The target was a bacterial PIN domain-containing protein.

Target sequence: MKFLLDTHAFIWLNSSPEKLSARVRGHCEQGTDRFYLSLVSPWEMQIKRQLGKLSYDPINDQLVRANLDRNNINLLPISLVHVEQLAQLPMHHRDPFDRMLVAQAQIEGMTLITADTALAPYDVAILW

Starting nanobody, numbered sequentially along the chain: EVQLLESGGGEVQPGGSLRLSCAASGFNFSYHPMSWYRQAPGKQREWVSVIEQDGSTNYAESVKGRFTISRDNAKNTLYLQMSSLRAEDTAVYYCAKIQYVNPRPPESDVAYWGQGTLVTVKP

All structures and changes in binding were computed, and none was measured.

## Mutant 1

The CDR3 mutation p.Asn102Gln ranked far lower than the starting nanobody, which served as the first template. Asn102 had rested against target Arg23, whereas the mutant could not be placed reliably on the target. Glutamine keeps the amide but adds a methylene, suggesting that side-chain length mattered here.

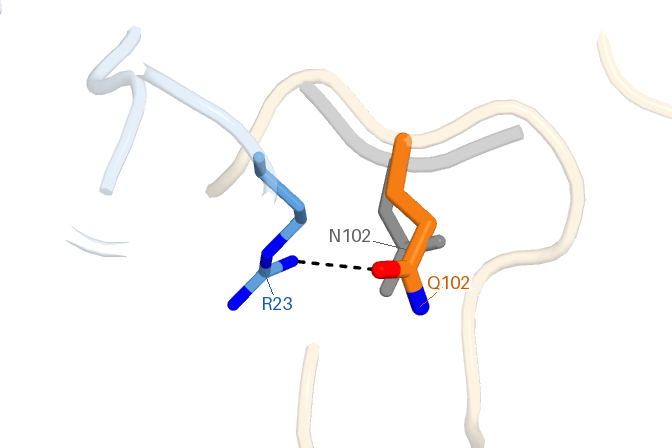
Binder p.Asn102Gln beside target Arg23, with the old side chain in gray, the new one in orange and the target residue in blue. Throughout, dashed lines are the polar contacts of just the one model drawn; a bond that most other predictions lack is treated as absent in the text.

## Mutant 2

The pair p.Asp54Leu/p.Asn102Ser underperformed badly in silico. Asp54 in CDR2 had only grazed target Metionine 1 (Met1), while Asn102 had met target Arg23. No dependable complex emerged to separate the effect of the hydrophobic leucine from that of the shorter serine.

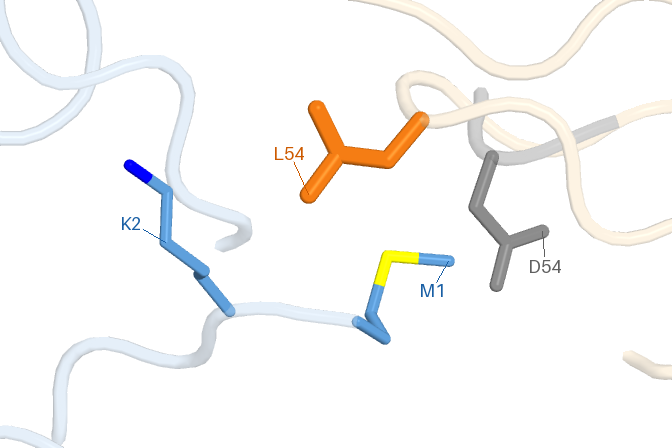
Binder p.Asp54Leu with target Met1 and Lys2.

## Mutant 3

In CDR1, p.Asn28Arg/p.Tyr31Arg ranked higher and became the template. Arg28 retained the backbone hydrogen bond to target Asp123, added a salt bridge to it and lay against target Gln106. Arg31 kept tyrosine's hydrogen bond to the Gln106 backbone but shifted its packing to target Gly109. Elsewhere, binder Glu52 lost its packing against target Met1. The new charge pair plausibly helped, although neither mutation was tested alone.

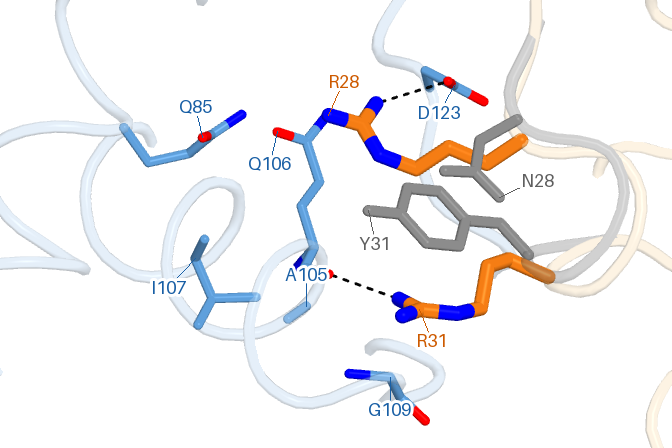
Binder p.Asn28Arg/p.Tyr31Arg among target residues including Gln106, Gly109 and Asp123.

## Mutant 4

Combining p.Arg28Lys/p.Lys97Val gave a much lower rank. Arg28 and the CDR3 residue Lys97 had both formed salt bridges with target Asp123, and the mutant had no reliable binding mode. Valine cannot pair with a carboxylate, which may explain the drop, though losing arginine's guanidinium could also have contributed.

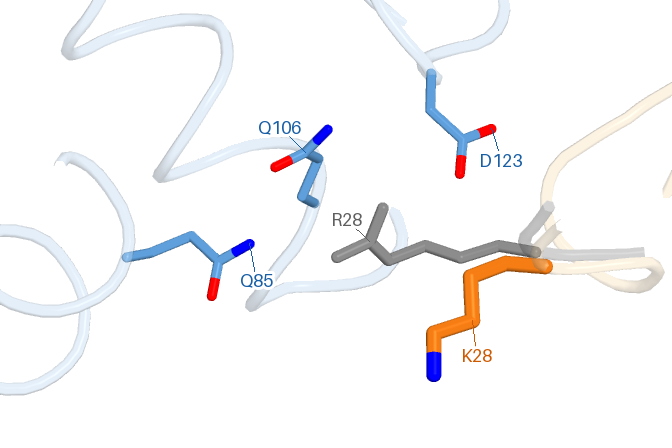
Binder p.Arg28Lys near target Gln85, Gln106 and Asp123.

## Mutant 5

With p.Tyr100His, the rank was essentially unchanged, and the template was kept. Histidine leaned on target Ile126 as tyrosine had, and binder Gln99 gained packing against the same residue. A smaller aromatic ring thus appeared adequate.

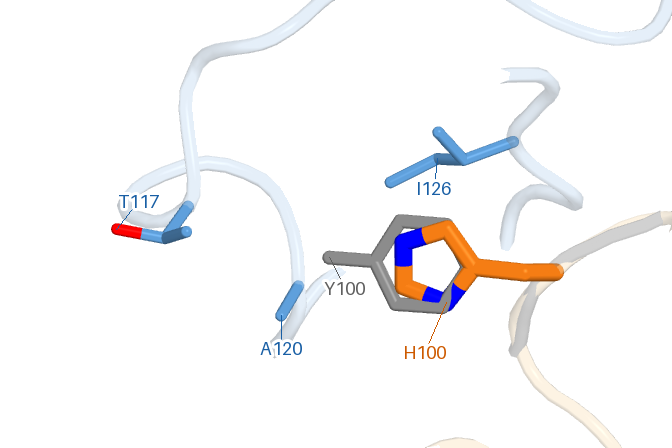
Binder p.Tyr100His with target Thr117, Ala120 and Ile126.

## Mutant 6

The CDR3 mutant p.Val101Thr/p.Pro103Leu ranked far below the template. Val101 had contacted target Met1 and Leu127 and shared a backbone hydrogen bond with Ile126, while Pro103 scarcely reached target Arg23. The mutant's placement was uncertain. Threonine's hydroxyl may have suited those nonpolar neighbours poorly, or replacing proline may have altered the loop.

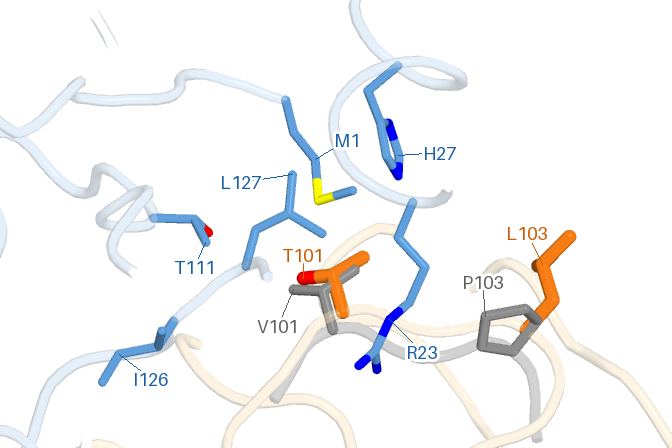
Binder p.Val101Thr/p.Pro103Leu among target residues including Met1, Arg23, Ile126 and Leu127.

## Mutant 7

A steep fall in rank followed p.Tyr100Asn/p.Val101His. The original residues had together covered target Met1, Ile126 and Leu127, and their replacements yielded no trustworthy complex. More polar side chains probably matched this hydrophobic surface less well, but their separate effects were unresolved.

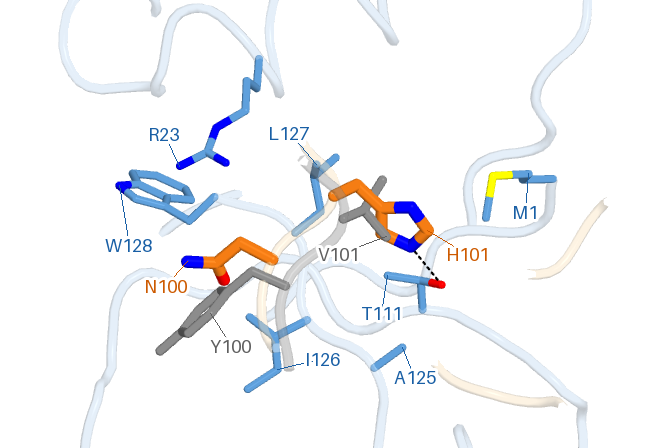
Binder p.Tyr100Asn/p.Val101His with target residues including Met1, Ile126 and Leu127.

## Mutant 8

The mutation p.Pro103Ala ranked about level with the template and was not carried forward. Proline's marginal contact with target Arg23 gave way to no persistent contact. Its ring therefore seemed dispensable, pointing to Thr101 or the bulk of Leu103 as likelier causes of the drop in mutant 6.

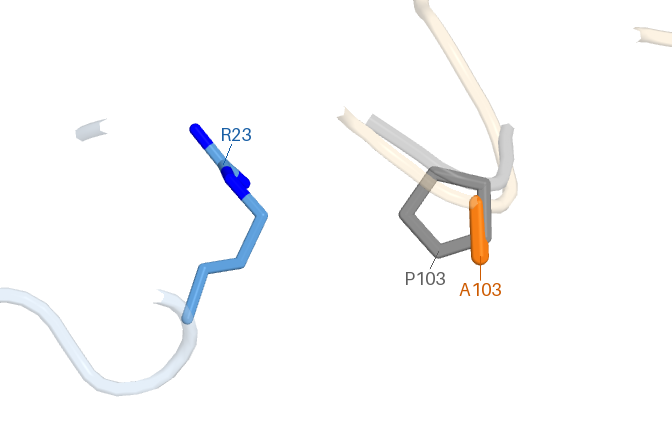
Binder p.Pro103Ala beside target Arg23.

## Mutant 9

In silico, p.Tyr100Ile underperformed by a wide margin. Tyrosine had lain against target Ile126, but the isoleucine mutant could not be positioned with confidence. Since histidine was tolerated, a flat ring with a polar group may have mattered more than hydrophobicity.

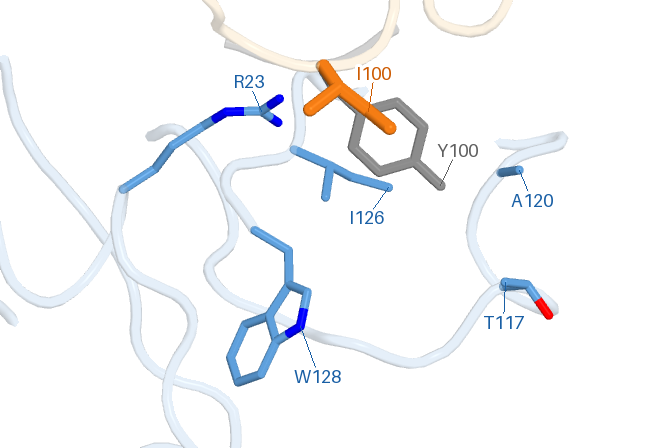
Binder p.Tyr100Ile among target residues including Ala120, Ile126 and Trp128.

## Mutant 10

The CDR2 pair p.Glu52His/p.Asp54Asn outperformed the template in silico and replaced it. Both before and after, position 52 only brushed target Met1 and position 54 packed against it, so the contacts did not explain the gain. Removing two negative charges near a nonpolar side chain may have lowered the cost of shedding water.

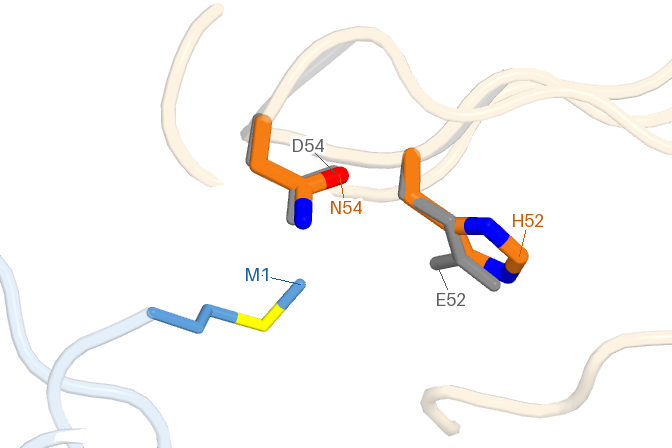
Binder p.Glu52His/p.Asp54Asn beside target Met1.

## Mutant 11

Against the new template, p.Asn54Asp/p.Asn102Asp ranked much lower. Position 54 stayed against target Met1, and position 102 exchanged packing on target Arg23 for a salt bridge. These contacts did not account for the loss, although partly burying carboxylates may have cost more than the bridge returned.

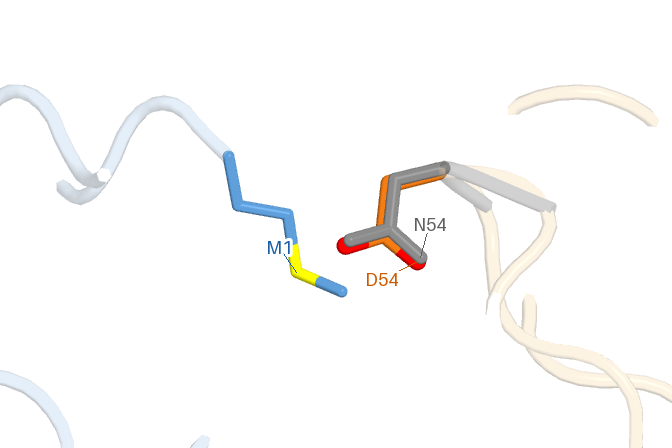
Binder p.Asn54Asp next to target Met1.

## Mutant 12

The mutant p.Arg28Pro/p.Tyr100Phe strongly underperformed in silico. Arg28 had engaged target Gln106 and Asp123, and Tyr100 had met target Ile126, but no convincing arrangement remained. Proline removes both the charge and the backbone NH, while phenylalanine lacks tyrosine's hydroxyl. Either mutation could have contributed.

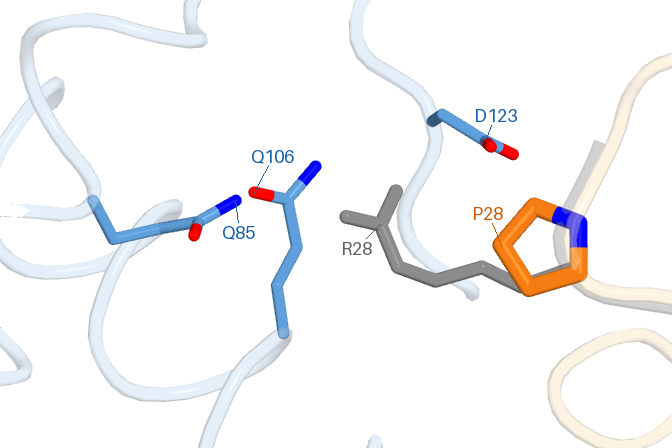
Binder p.Arg28Pro with target Gln85, Gln106 and Asp123.

## Mutant 13

Introducing p.His32Trp/p.Gln99Arg lowered the rank sharply. Trp32 touched target Asp123, Val124 and Ala125 but lacked histidine's hydrogen bond to Asp123. Arg99 preserved packing on target Ala120 and the backbone pairing with Ile126, yet lost glutamine's hydrogen bonds to the Ala120 and Val124 backbones.

Binder Arg28 also lost its packing on Gln106 and Asp123 and its backbone bond to the latter. The larger side chains apparently disturbed a closely fitted polar network.

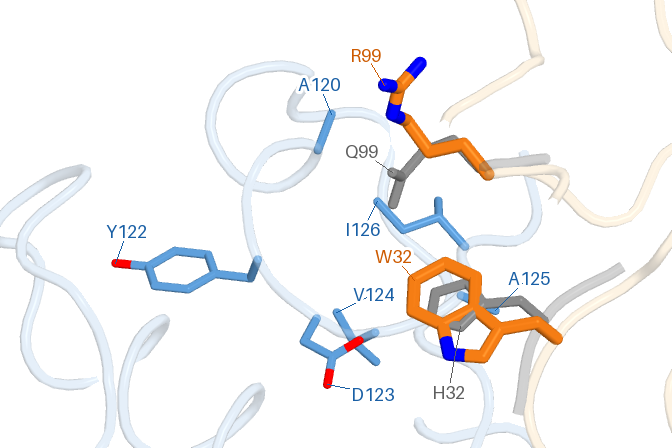
Binder p.His32Trp/p.Gln99Arg along target Ala120 and Tyr122 through Ile126.

## Mutant 14

The combination p.Arg28Tyr/p.Lys97Glu ranked far lower. It removed both salt-bridge partners of target Asp123, and the complex could not be modelled reliably. Glutamate may also have repelled that aspartate, consistent with a preference for positive charge here.

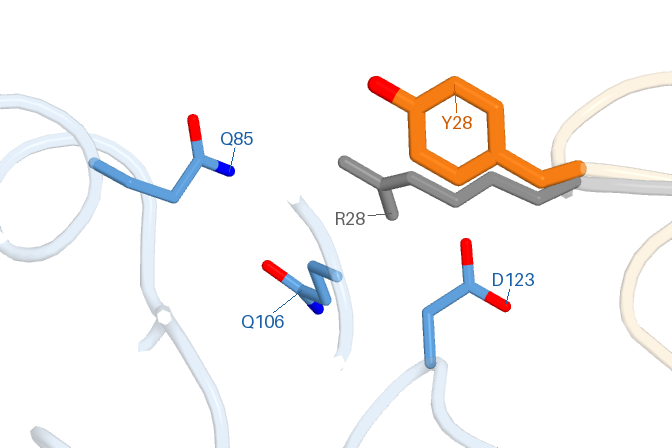
Binder p.Arg28Tyr, overlaid on the template's pose, with target Gln85, Gln106 and Asp123.

## Mutant 15

With p.Phe27Arg/p.Tyr100Met, the nanobody underperformed heavily in silico. Position 27 remained at the fringe of target Asp123, while Met100 kept the contact with target Ile126 and also reached Trp128. However, binder Arg28 lost its backbone hydrogen bond to Asp123. Replacing Phe27 may have reshaped CDR1, though the missing ring at position 100 could also have mattered.

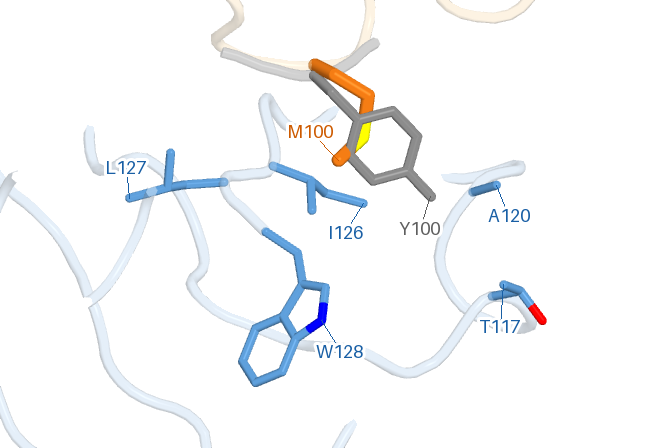
Binder p.Tyr100Met among target residues including Ile126 and Trp128.

## Mutant 16

The CDR1 pair p.Arg28Asn/p.His32Lys fell far below the template in rank. Both original residues had bonded to target Asp123, and His32 had also rested on target Val124 and Ala125. No dependable binding mode was found, suggesting that a positive charge at position 32 could not replace the arginine and the histidine ring together.

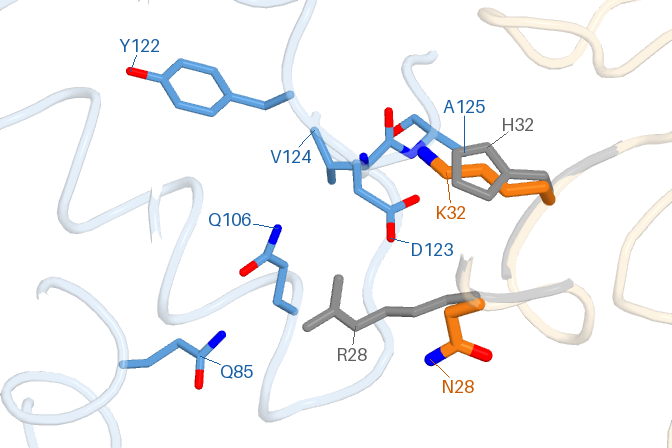
Binder p.Arg28Asn/p.His32Lys, superimposed on the template's pose, near target residues including Gln106, Asp123, Val124 and Ala125.

## Mutant 17

A much lower rank resulted from p.Phe27Tyr/p.Gln99Asp. Phe27 had made little contact with target Asp123, whereas Gln99 had bonded to the backbones of target Ala120, Val124 and Ile126. The mutant's orientation was unresolved. Aspartate's side chain is shorter and cannot donate hydrogen bonds when charged, a plausible cause, although an effect of Tyr27 was not excluded.

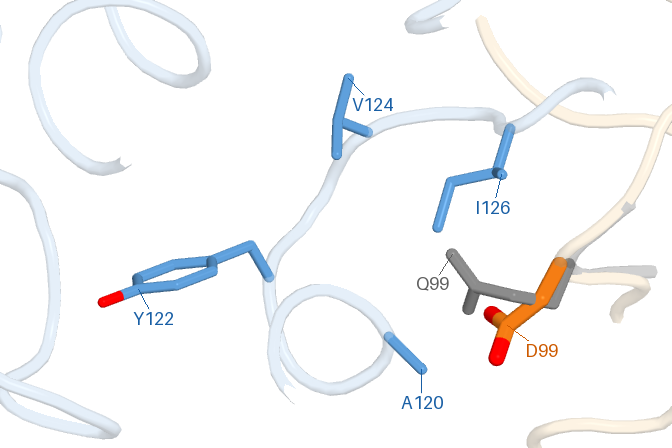
Binder p.Gln99Asp with target Ala120, Tyr122, Val124 and Ile126.

## Mutant 18

The single mutation p.Arg31Gln ranked higher and was retained. Like arginine, glutamine hydrogen-bonded to the backbone of target Gln106 and sat against Gly109. The unchanged contacts left the gain unexplained, but indicated that this position did not need a positive charge.

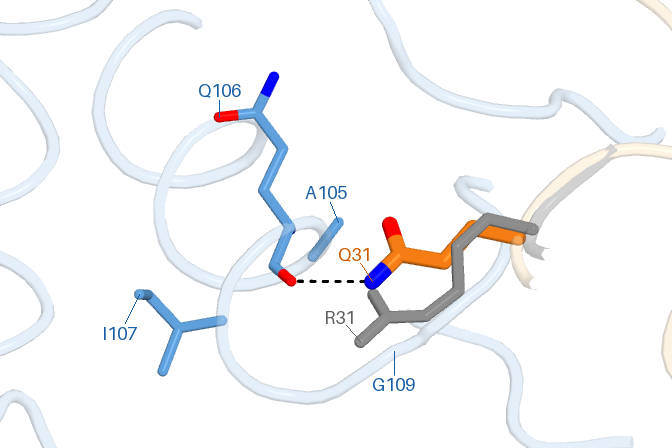
Binder p.Arg31Gln with target Ala105, Gln106, Ile107 and Gly109.

## Final design and target preferences

Mutant 18 was the best design overall and ranked far higher than the starting nanobody, from which it differed by p.Asn28Arg/p.Tyr31Gln/p.Glu52His/p.Asp54Asn. Its interface was predicted with confidence.

Final sequence: EVQLLESGGGEVQPGGSLRLSCAASGFRFSQHPMSWYRQAPGKQREWVSVIHQNGSTNYAESVKGRFTISRDNAKNTLYLQMSSLRAEDTAVYYCAKIQYVNPRPPESDVAYWGQGTLVTVKP

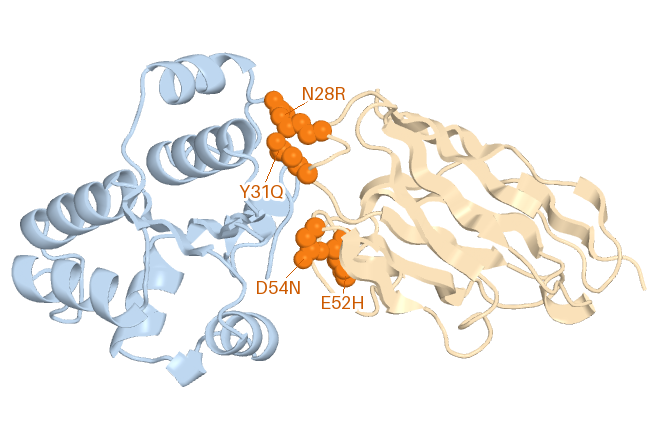
The whole final complex, with the target in pale blue, the binder in pale orange and side chains that differ from the start as orange spheres.

The predictions favored a binder that surrounded target Asp123 with salt bridges from Arg28 and Lys97 and a hydrogen bond from His32. Neutral amides suited the target's backbone, with binder Gln31 bonding to Gln106 and binder Gln99 to Ala120 and Val124. Binder Gln99 and Val101 also paired their own backbones with target Ile126.

On the hydrophobic surface, the models favored tyrosine or histidine at position 100 against target Ile126, and the small, nonpolar Val101 against target Met1 and Leu127. Near Met1, binder His52 and Asn54 were jointly preferred to acidic residues, while the unvaried Gln53 bonded to target Thr111. Asn102 remained the favored neighbour of target Arg23.

The clearest changes to avoid were glutamine at position 102 and isoleucine at 100, each of which sharply lowered the predicted rank alone. Paired mutations also argued, less specifically, against removing the partners of target Asp123, replacing binder Phe27 or Gln99, making position 101 polar, or placing acids at both 54 and 102.